The target is the acyl carrier protein of Paenibacillus cellulosilyticus.

Target sequence: MRLDQRYKQVLDKYVKVSKVEITGSESFQDLGIDSMSSINLLVELEELLGVEVAPELLTEDTFSSVGKLWDVFAGLLQQRSLNV

Starting minibinder: SPPNGYSRLELLIYYAYKIHDKLVNAIREGSSDERIRHLAERFQHILEVLRRGYTKEEVRREIERIKEEIKDGLEDEELRGVWRFLELLREEFQ

Co-folded model of the target and the binder:
Amino acid sequence: MRLDQRYKQVLDKYVKVSKVEITGSESFQDLGIDSMSSINLLVELEELLGVEVAPELLTEDTFSSVGKLWDVFAGLLQQRSLNV
Amino acid sequence: SPPNGYSRLELLIYYAYKIHDKLVNAIREGSSDERIRHLAERFQHILEVLRRGYTKEEVRREIERIKEEIKDGLEDEELRGVWRFLELLREEFQ
Repeated sequence: MRLDQRYKQVLDKYVKVSKVEITGSESFQDLGIDSMSSINLLVELEELLGVEVAPELLTEDTFSSVGKLWDVFAGLLQQRSLNV
Repeated sequence: SPPNGYSRLELLIYYAYKIHDKLVNAIREGSSDERIRHLAERFQHILEVLRRGYTKEEVRREIERIKEEIKDGLEDEELRGVWRFLELLREEFQ
């Protein structure tokens, strides 16, 4: 599975393990990203993509894996393109 | 790795720090809006309460204090966002 290149670019700033192929199924903890850093990552990604994640989406499920967080952003980007 | 991922409370606390940072940055960028300054002070205070060891009642009381102060301003998009966040945070202290 290929990660979105913008997500990968931001994610790479926070990953504490090197040379790991990231597929999306990884937990943030497996990548050495603590909860503070994951929120910083969220905010940086919001700024890069021009979307905002509603606080209702700050759940354990949203942060259970790299791919889950991206699914939220992908949904926001898709909704934005439909709303013109 | 073990299934002790981030708790909802941890995520909400760190998100509160990011809200506070946004408010402080708005002041630094030249805003003299008293609402922004007041909210920054309120977020600083509730974060201090959360850091120093608290009862659930103390936290709920501080949350309700902020909500009462902003309830009549909810036409403002930023205040609606703060209200929604405080509701989510309150759920963790039932």

Every structure and change in binding described here is a computer prediction, not a measurement.

## Mutant 1: Tyr14→Asp

Tyr14→Asp, in the binder's first helix, is expected to enhance affinity. The tyrosine rests against the target's Ser35, Met36 and Ile39. Aspartate keeps those neighbors and adds hydrogen bonds to Ser35 and the Met36 backbone, which probably explains the gain. Nearby, binder Tyr17 picks up target Met36, while binder Tyr6 loses target Phe63. This mutant becomes the parent, the design on which further substitutions are made.

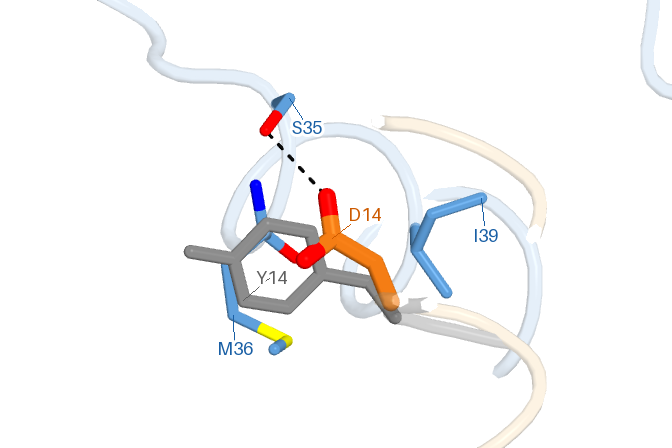
Tyr14→Asp, with the old side chain in gray, the new one in orange, and target residues Ser35, Met36 and Ile39 in blue. Dashes in these pictures mark polar contacts in a single prediction; the text follows the consensus of the predictions, so the two can differ.

## Mutant 2: Tyr15→Phe

With Tyr15→Phe, predicted affinity falls sharply. In the parent, this first-helix tyrosine lies against the target's Leu58, but the mutant cannot be placed reliably on the target. Only a hydroxyl is removed, and the contacts do not explain why that costs so much.

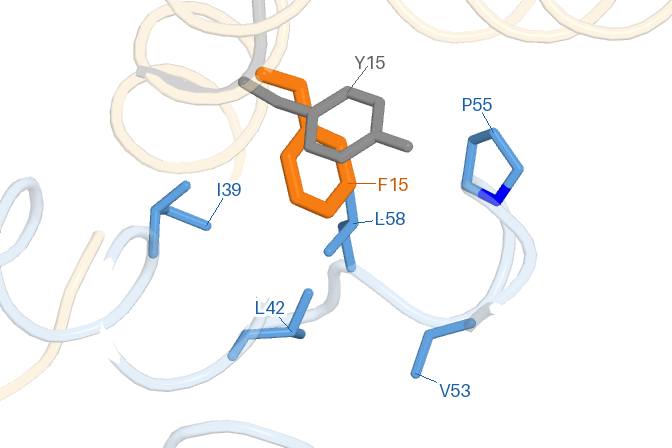
Tyr15→Phe laid onto the parent's pose, with target Ile39, Leu42, Val53, Pro55 and Leu58.

## Mutant 3: Leu11→Gly

Leu11→Gly is expected to reduce affinity greatly. The leucine reaches from the first helix to a largely nonpolar target patch of Ile39, Thr59 and Phe63. With glycine, no dependable binding mode emerges. Removing the side chain with no other change plausibly leaves that patch uncovered.

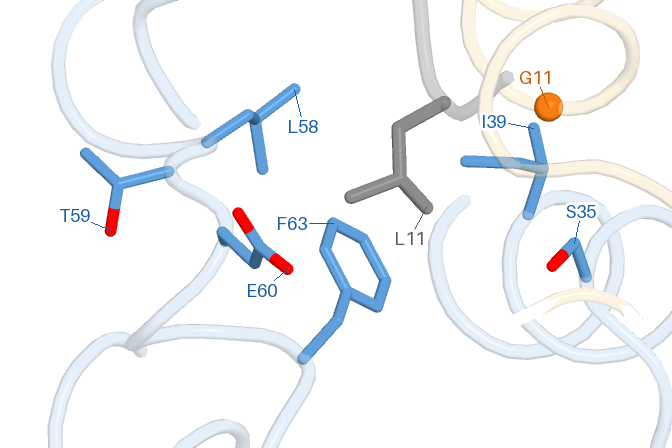
Leu11→Gly near target Ile39, Thr59 and Phe63.

## Mutant 4: Arg8→Tyr

Predicted affinity drops steeply for Arg8→Tyr. At the start of the binder's first helix, the arginine hydrogen-bonds to the backbone of target Leu58, leans on Thr59, and bonds to Glu60 through its own backbone. The mutant's placement is uncertain, but a rigid ring probably cannot reproduce the reach of this long, flexible hydrogen-bond donor.

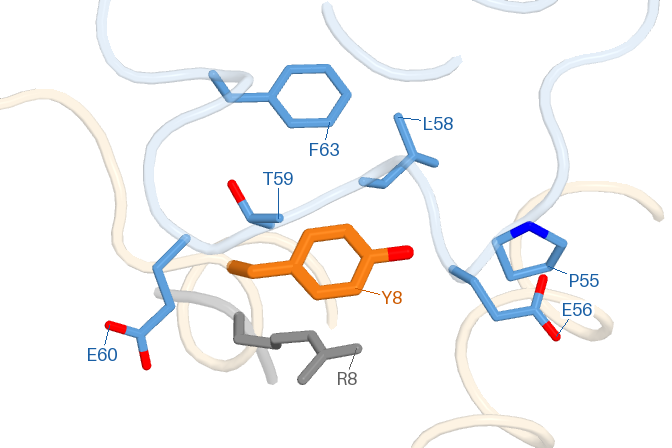
Arg8→Tyr beside target Leu58, Thr59 and Glu60.

## Mutant 5: Leu12→Met

Leu12→Met leaves predicted affinity about the same. Either side chain extends from the first helix to the target's Leu58, suggesting that another nonpolar residue can do this job. Binder Arg8 loses its contact with target Thr59 at no evident cost. The parent keeps leucine.

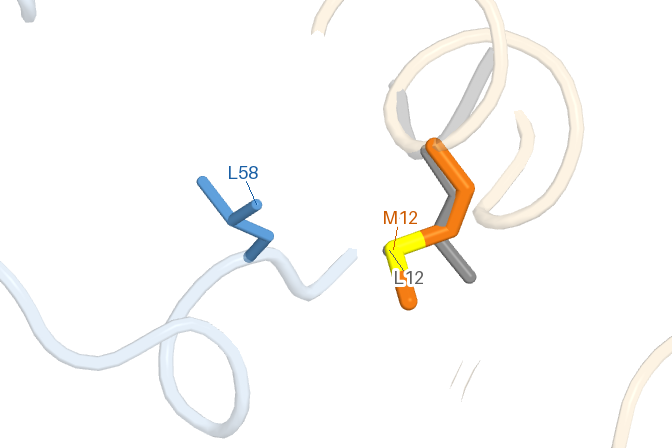
Leu12→Met next to target Leu58.

## Mutant 6: Asn4→Pro/Tyr6→Met/Glu77→Pro/Leu88→Phe

Together, Asn4→Pro/Tyr6→Met/Glu77→Pro/Leu88→Phe are expected to reduce affinity severely. In the parent's opening loop, Asn4 only grazes the target, while Tyr6 nestles among target Phe28, Gln29, Asp34, Ser35 and Ser38. In the binder's fourth helix, Glu77 has no lasting target contact, and Leu88 meets target Pro55 and Glu56.

The mutant has no convincing bound arrangement. Losing the aromatic ring at position 6 could hurt, as could putting proline in a helix, but the effects cannot be separated.

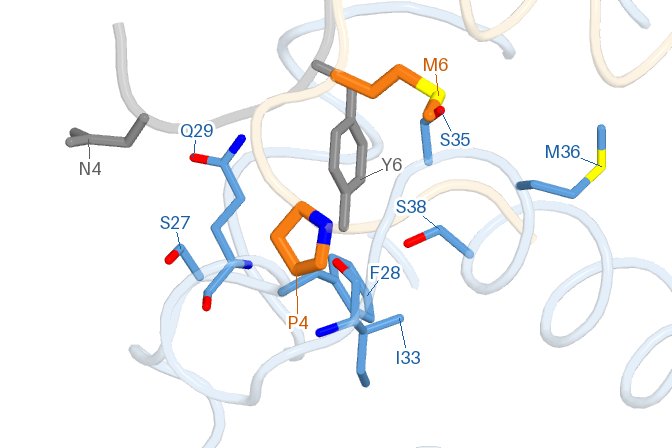
Tyr6→Met and Asn4→Pro laid onto the parent's pose, near target Ser27, Phe28, Gln29, Ser35 and Ser38.

## Mutant 7: Tyr6→Phe

Predicted affinity rises with Tyr6→Phe. The ring keeps its place against target Phe28, Gln29, Asp34, Ser35 and Ser38, but gives up hydrogen bonds to Ser38 and the backbones of Ile33 and Asp34. Meanwhile, the backbone of binder Gly5 gains a hydrogen bond to target Gln29. The ring seems to matter more than the hydroxyl, whose removal may let the loop settle better. The new parent carries Phe6 and Asp14.

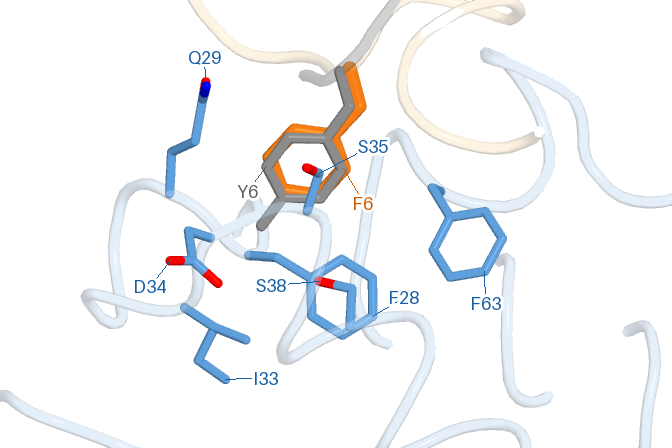
Tyr6→Phe among target Phe28, Gln29, Asp34, Ser35 and Ser38.

## Mutant 8: Leu11→Phe/Asp14→Tyr/Tyr15→Phe/Lys18→Gln

For Leu11→Phe/Asp14→Tyr/Tyr15→Phe/Lys18→Gln, predicted affinity falls a long way. With this face of its first helix rebuilt, the binder sits differently. Its Phe11 meets target Thr59, Glu60 and Phe63 but misses Ile39. Its Tyr14 merely brushes target Ser35, without the aspartate's hydrogen bonds, and its Phe15 leaves target Leu58 to lie against Ser35, Ile39 and Phe63.

Binder Lys18, which touches target Ile39 and Val43 and hydrogen-bonds to Asn40, gives way to a glutamine that bonds to Ser35. The new contacts apparently fail to repay those lost, though no single substitution can be blamed.

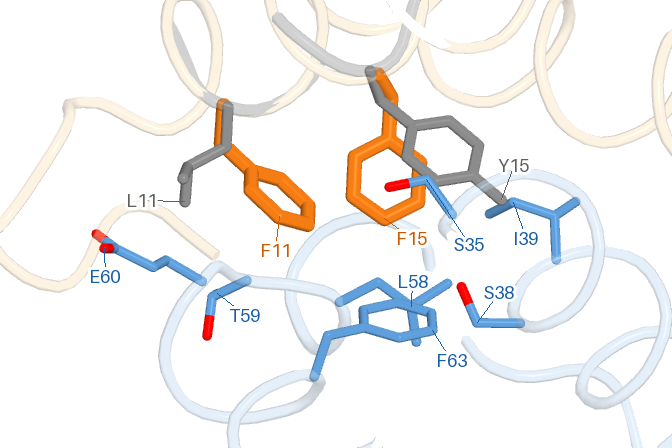
Leu11→Phe and Tyr15→Phe, with the parent laid onto the new pose, near target Ser35, Ile39, Thr59, Glu60 and Phe63.

## Mutant 9: Tyr15→Phe

On the parent that now carries Phe6, Tyr15→Phe is again expected to reduce affinity strongly. The tyrosine here touches target Ile39 and Leu58, and the mutant finds no trustworthy pose. Tyr15 shows no hydrogen bond to the target, so the cause remains unclear.

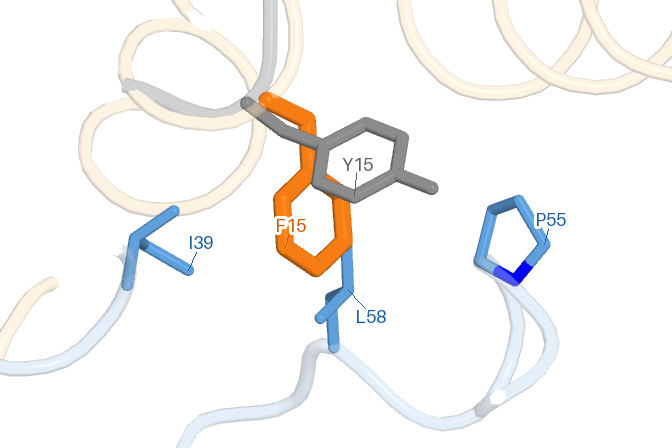
Tyr15→Phe laid onto the parent's pose, with target Ile39, Pro55 and Leu58.

## Mutant 10: Gly5→Ser/Arg8→Asn/Asp14→Glu/Tyr15→Ile

Gly5→Ser/Arg8→Asn/Asp14→Glu/Tyr15→Ile brings a large fall in predicted affinity and leaves the binder's position unresolved. The first three residues all make hydrogen bonds in the parent: Gly5 to target Gln29, Arg8 to target Leu58 and Glu60, and Asp14 to target Ser35 and Met36. Changes in length or flexibility could disturb these, and isoleucine removes the ring lying on target Ile39 and Leu58. Any of the substitutions could contribute.

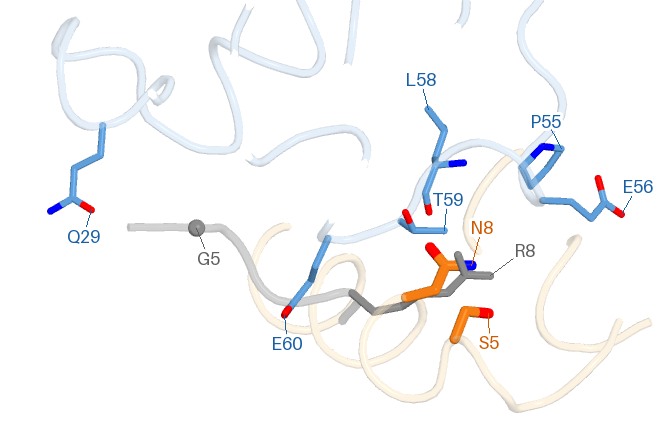
Arg8→Asn and Gly5→Ser with target Gln29, Leu58, Thr59 and Glu60.

## Mutant 11: Leu11→Gly/Asp14→Tyr/Tyr15→Phe/Asp33→Glu

Leu11→Gly/Asp14→Tyr/Tyr15→Phe/Asp33→Glu is expected to enhance affinity greatly. The binder shifts, and its Gly11 only skims target Ile39 and Leu58. Binder Phe6 leaves target Phe28, Gln29 and Asp34 for Ile39, Thr59 and Glu60, taking over some of the surface the leucine vacates.

Binder Phe15 keeps target Ile39 and Leu58 and adds Leu42, Val43 and Pro55, a nonpolar setting well suited to its ring. Binder Tyr14 trades the aspartate's hydrogen bonds for one to target Asn40, while lying on Met36 and Ile39. Glu33, in the binder's second helix, makes no stable target contact, just like the aspartate it replaces.

Leu11→Gly and Tyr15→Phe each lower predicted affinity alone, so context matters. One reading is that glycine makes room for a shift that the surrounding rings can exploit, but no mutant isolates the cause. All four substitutions pass into the new parent.

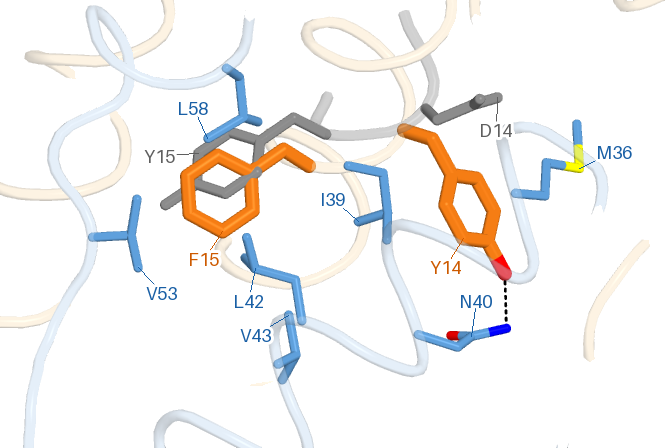
Tyr15→Phe and Asp14→Tyr with target Met36, Ile39, Asn40, Leu42, Val43 and Leu58.

## Mutant 12: Leu12→Val

Predicted affinity holds steady with Leu12→Val. Leucine now touches target Pro55 and Leu58, whereas the shorter valine reaches only Leu58, which binder Phe6 also picks up. As with methionine, the position appears tolerant of different nonpolar shapes. The parent is unchanged.

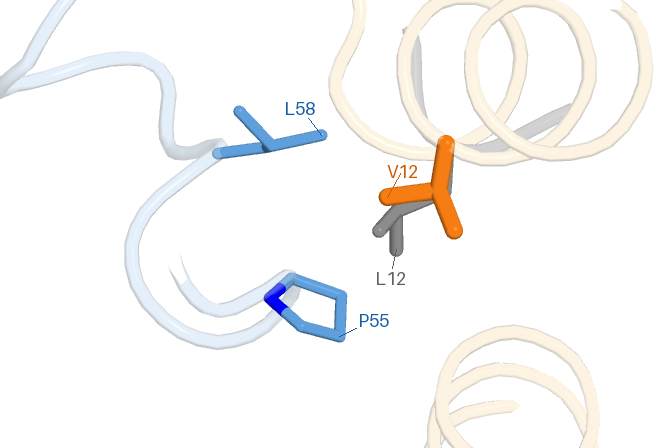
Leu12→Val beside target Pro55 and Leu58.

## Mutant 13: Arg42→Tyr

Arg42→Tyr, in the binder's second helix, is expected to reduce affinity sharply. The arginine forms salt bridges with target Glu46 and Glu52 and a hydrogen bond to the Val53 backbone. The mutant cannot be positioned with confidence, probably because neutral tyrosine is a poor stand-in for a positive charge at this acidic patch.

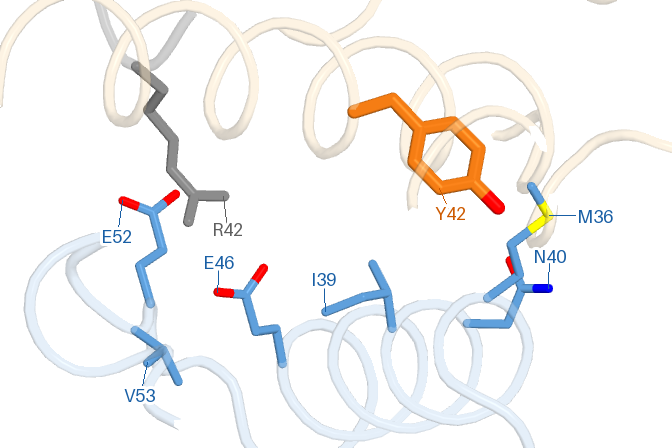
Arg42→Tyr laid onto the parent's pose, with target Glu46, Glu52 and Val53.

## Mutant 14: Gly5→Leu

A large loss of predicted affinity follows Gly5→Leu. In the current parent, the glycine's backbone hydrogen-bonds to target Ser35, but leucine makes only glancing contact there. Glycine allows backbone shapes that other residues resist, so a bulky replacement may bend the loop out of position.

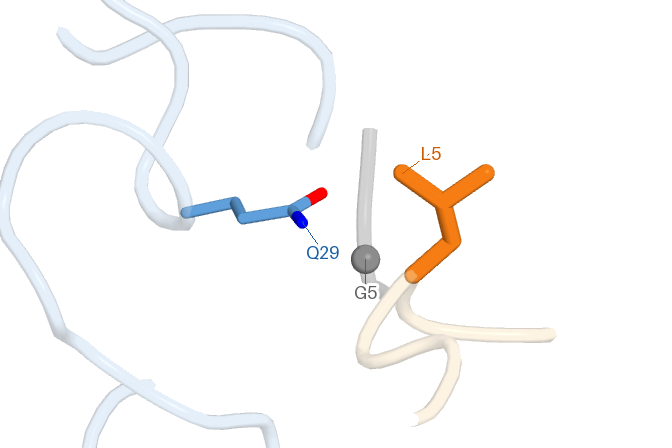
Gly5→Leu with target Gln29.

## Mutant 15: Gly11→Thr

With Gly11→Thr, predicted affinity falls heavily. The glycine lies just within reach of target Ile39 and Leu58, and the mutant has no reliable pose. In the shifted arrangement, a branched side chain may crowd the space where the helix approaches the target.

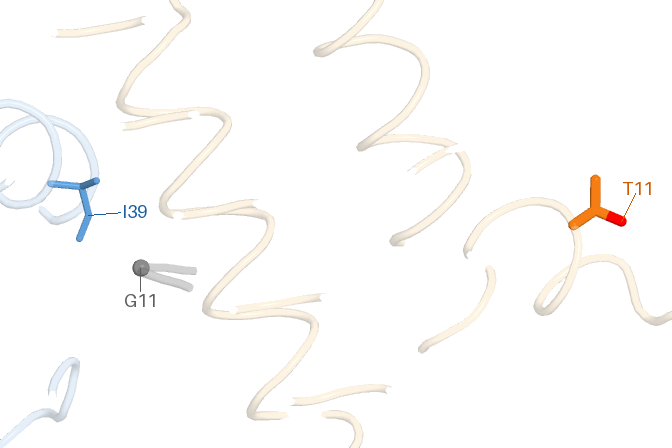
Gly11→Thr laid onto the parent's pose, next to target Ile39.

## Mutant 16: Glu10→Gln

Glu10→Gln is expected to leave affinity essentially unchanged. Both versions of this first-helix residue rest against target Ser35, so the negative charge seems dispensable. The substitution is not kept.

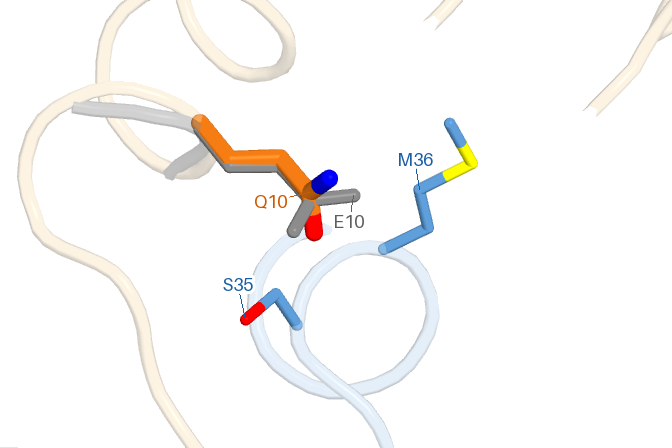
Glu10→Gln beside target Ser35 and Met36.

## The best design

Mutant 11 is the best overall, with predicted affinity far above that of the starting design. It differs from the start by Tyr6→Phe/Leu11→Gly/Tyr15→Phe/Asp33→Glu, position 14 having returned to tyrosine.

Final sequence: SPPNGFSRLEGLIYFAYKIHDKLVNAIREGSSEERIRHLAERFQHILEVLRRGYTKEEVRREIERIKEEIKDGLEDEELRGVWRFLELLREEFQ

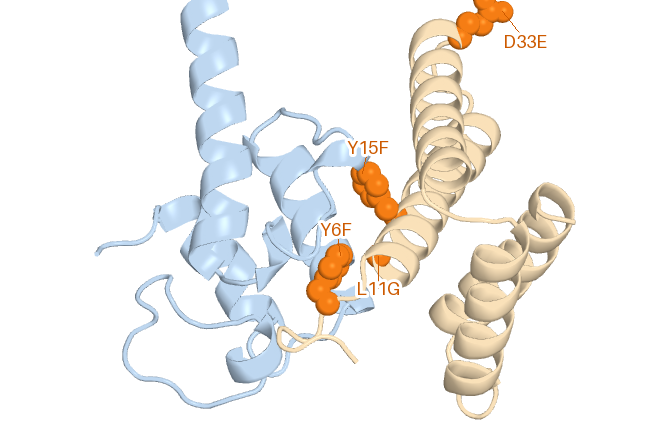
The final complex, with the target in pale blue, the binder in pale orange, and side chains that differ from the start as orange spheres.

## What this target wants

The predictions favor aromatic rings over the target's nonpolar surface around Ile39. Binder Phe6 covers the side toward target Thr59 and Phe63, binder Phe15 sits among target Leu42, Val43, Pro55 and Leu58, and binder Tyr14 lies on target Met36 while bonding to Asn40. Gly11, Tyr14 and Phe15 are best treated as a set, since the earlier pose prefers Leu11, Asp14 and Tyr15.

Around this core, the predictions favor hydrogen bonds and positive charge. The backbones of binder Gly5 and Ser7 bond to target Ser35, binder Arg8 reaches the backbone of target Leu58, and binder Arg42 pairs with target Glu46 and Glu52. Binder Lys22 and Arg52 add salt bridges to target Glu47 and Glu56, respectively, though neither is tested here. Binder position 12 accepts the nonpolar alternatives tried, and position 10 can lose its charge.

In the final pose, the changes to avoid are added bulk at binder Gly5 or Gly11 and loss of Arg42. Results from the earlier pose also argue for keeping Arg8.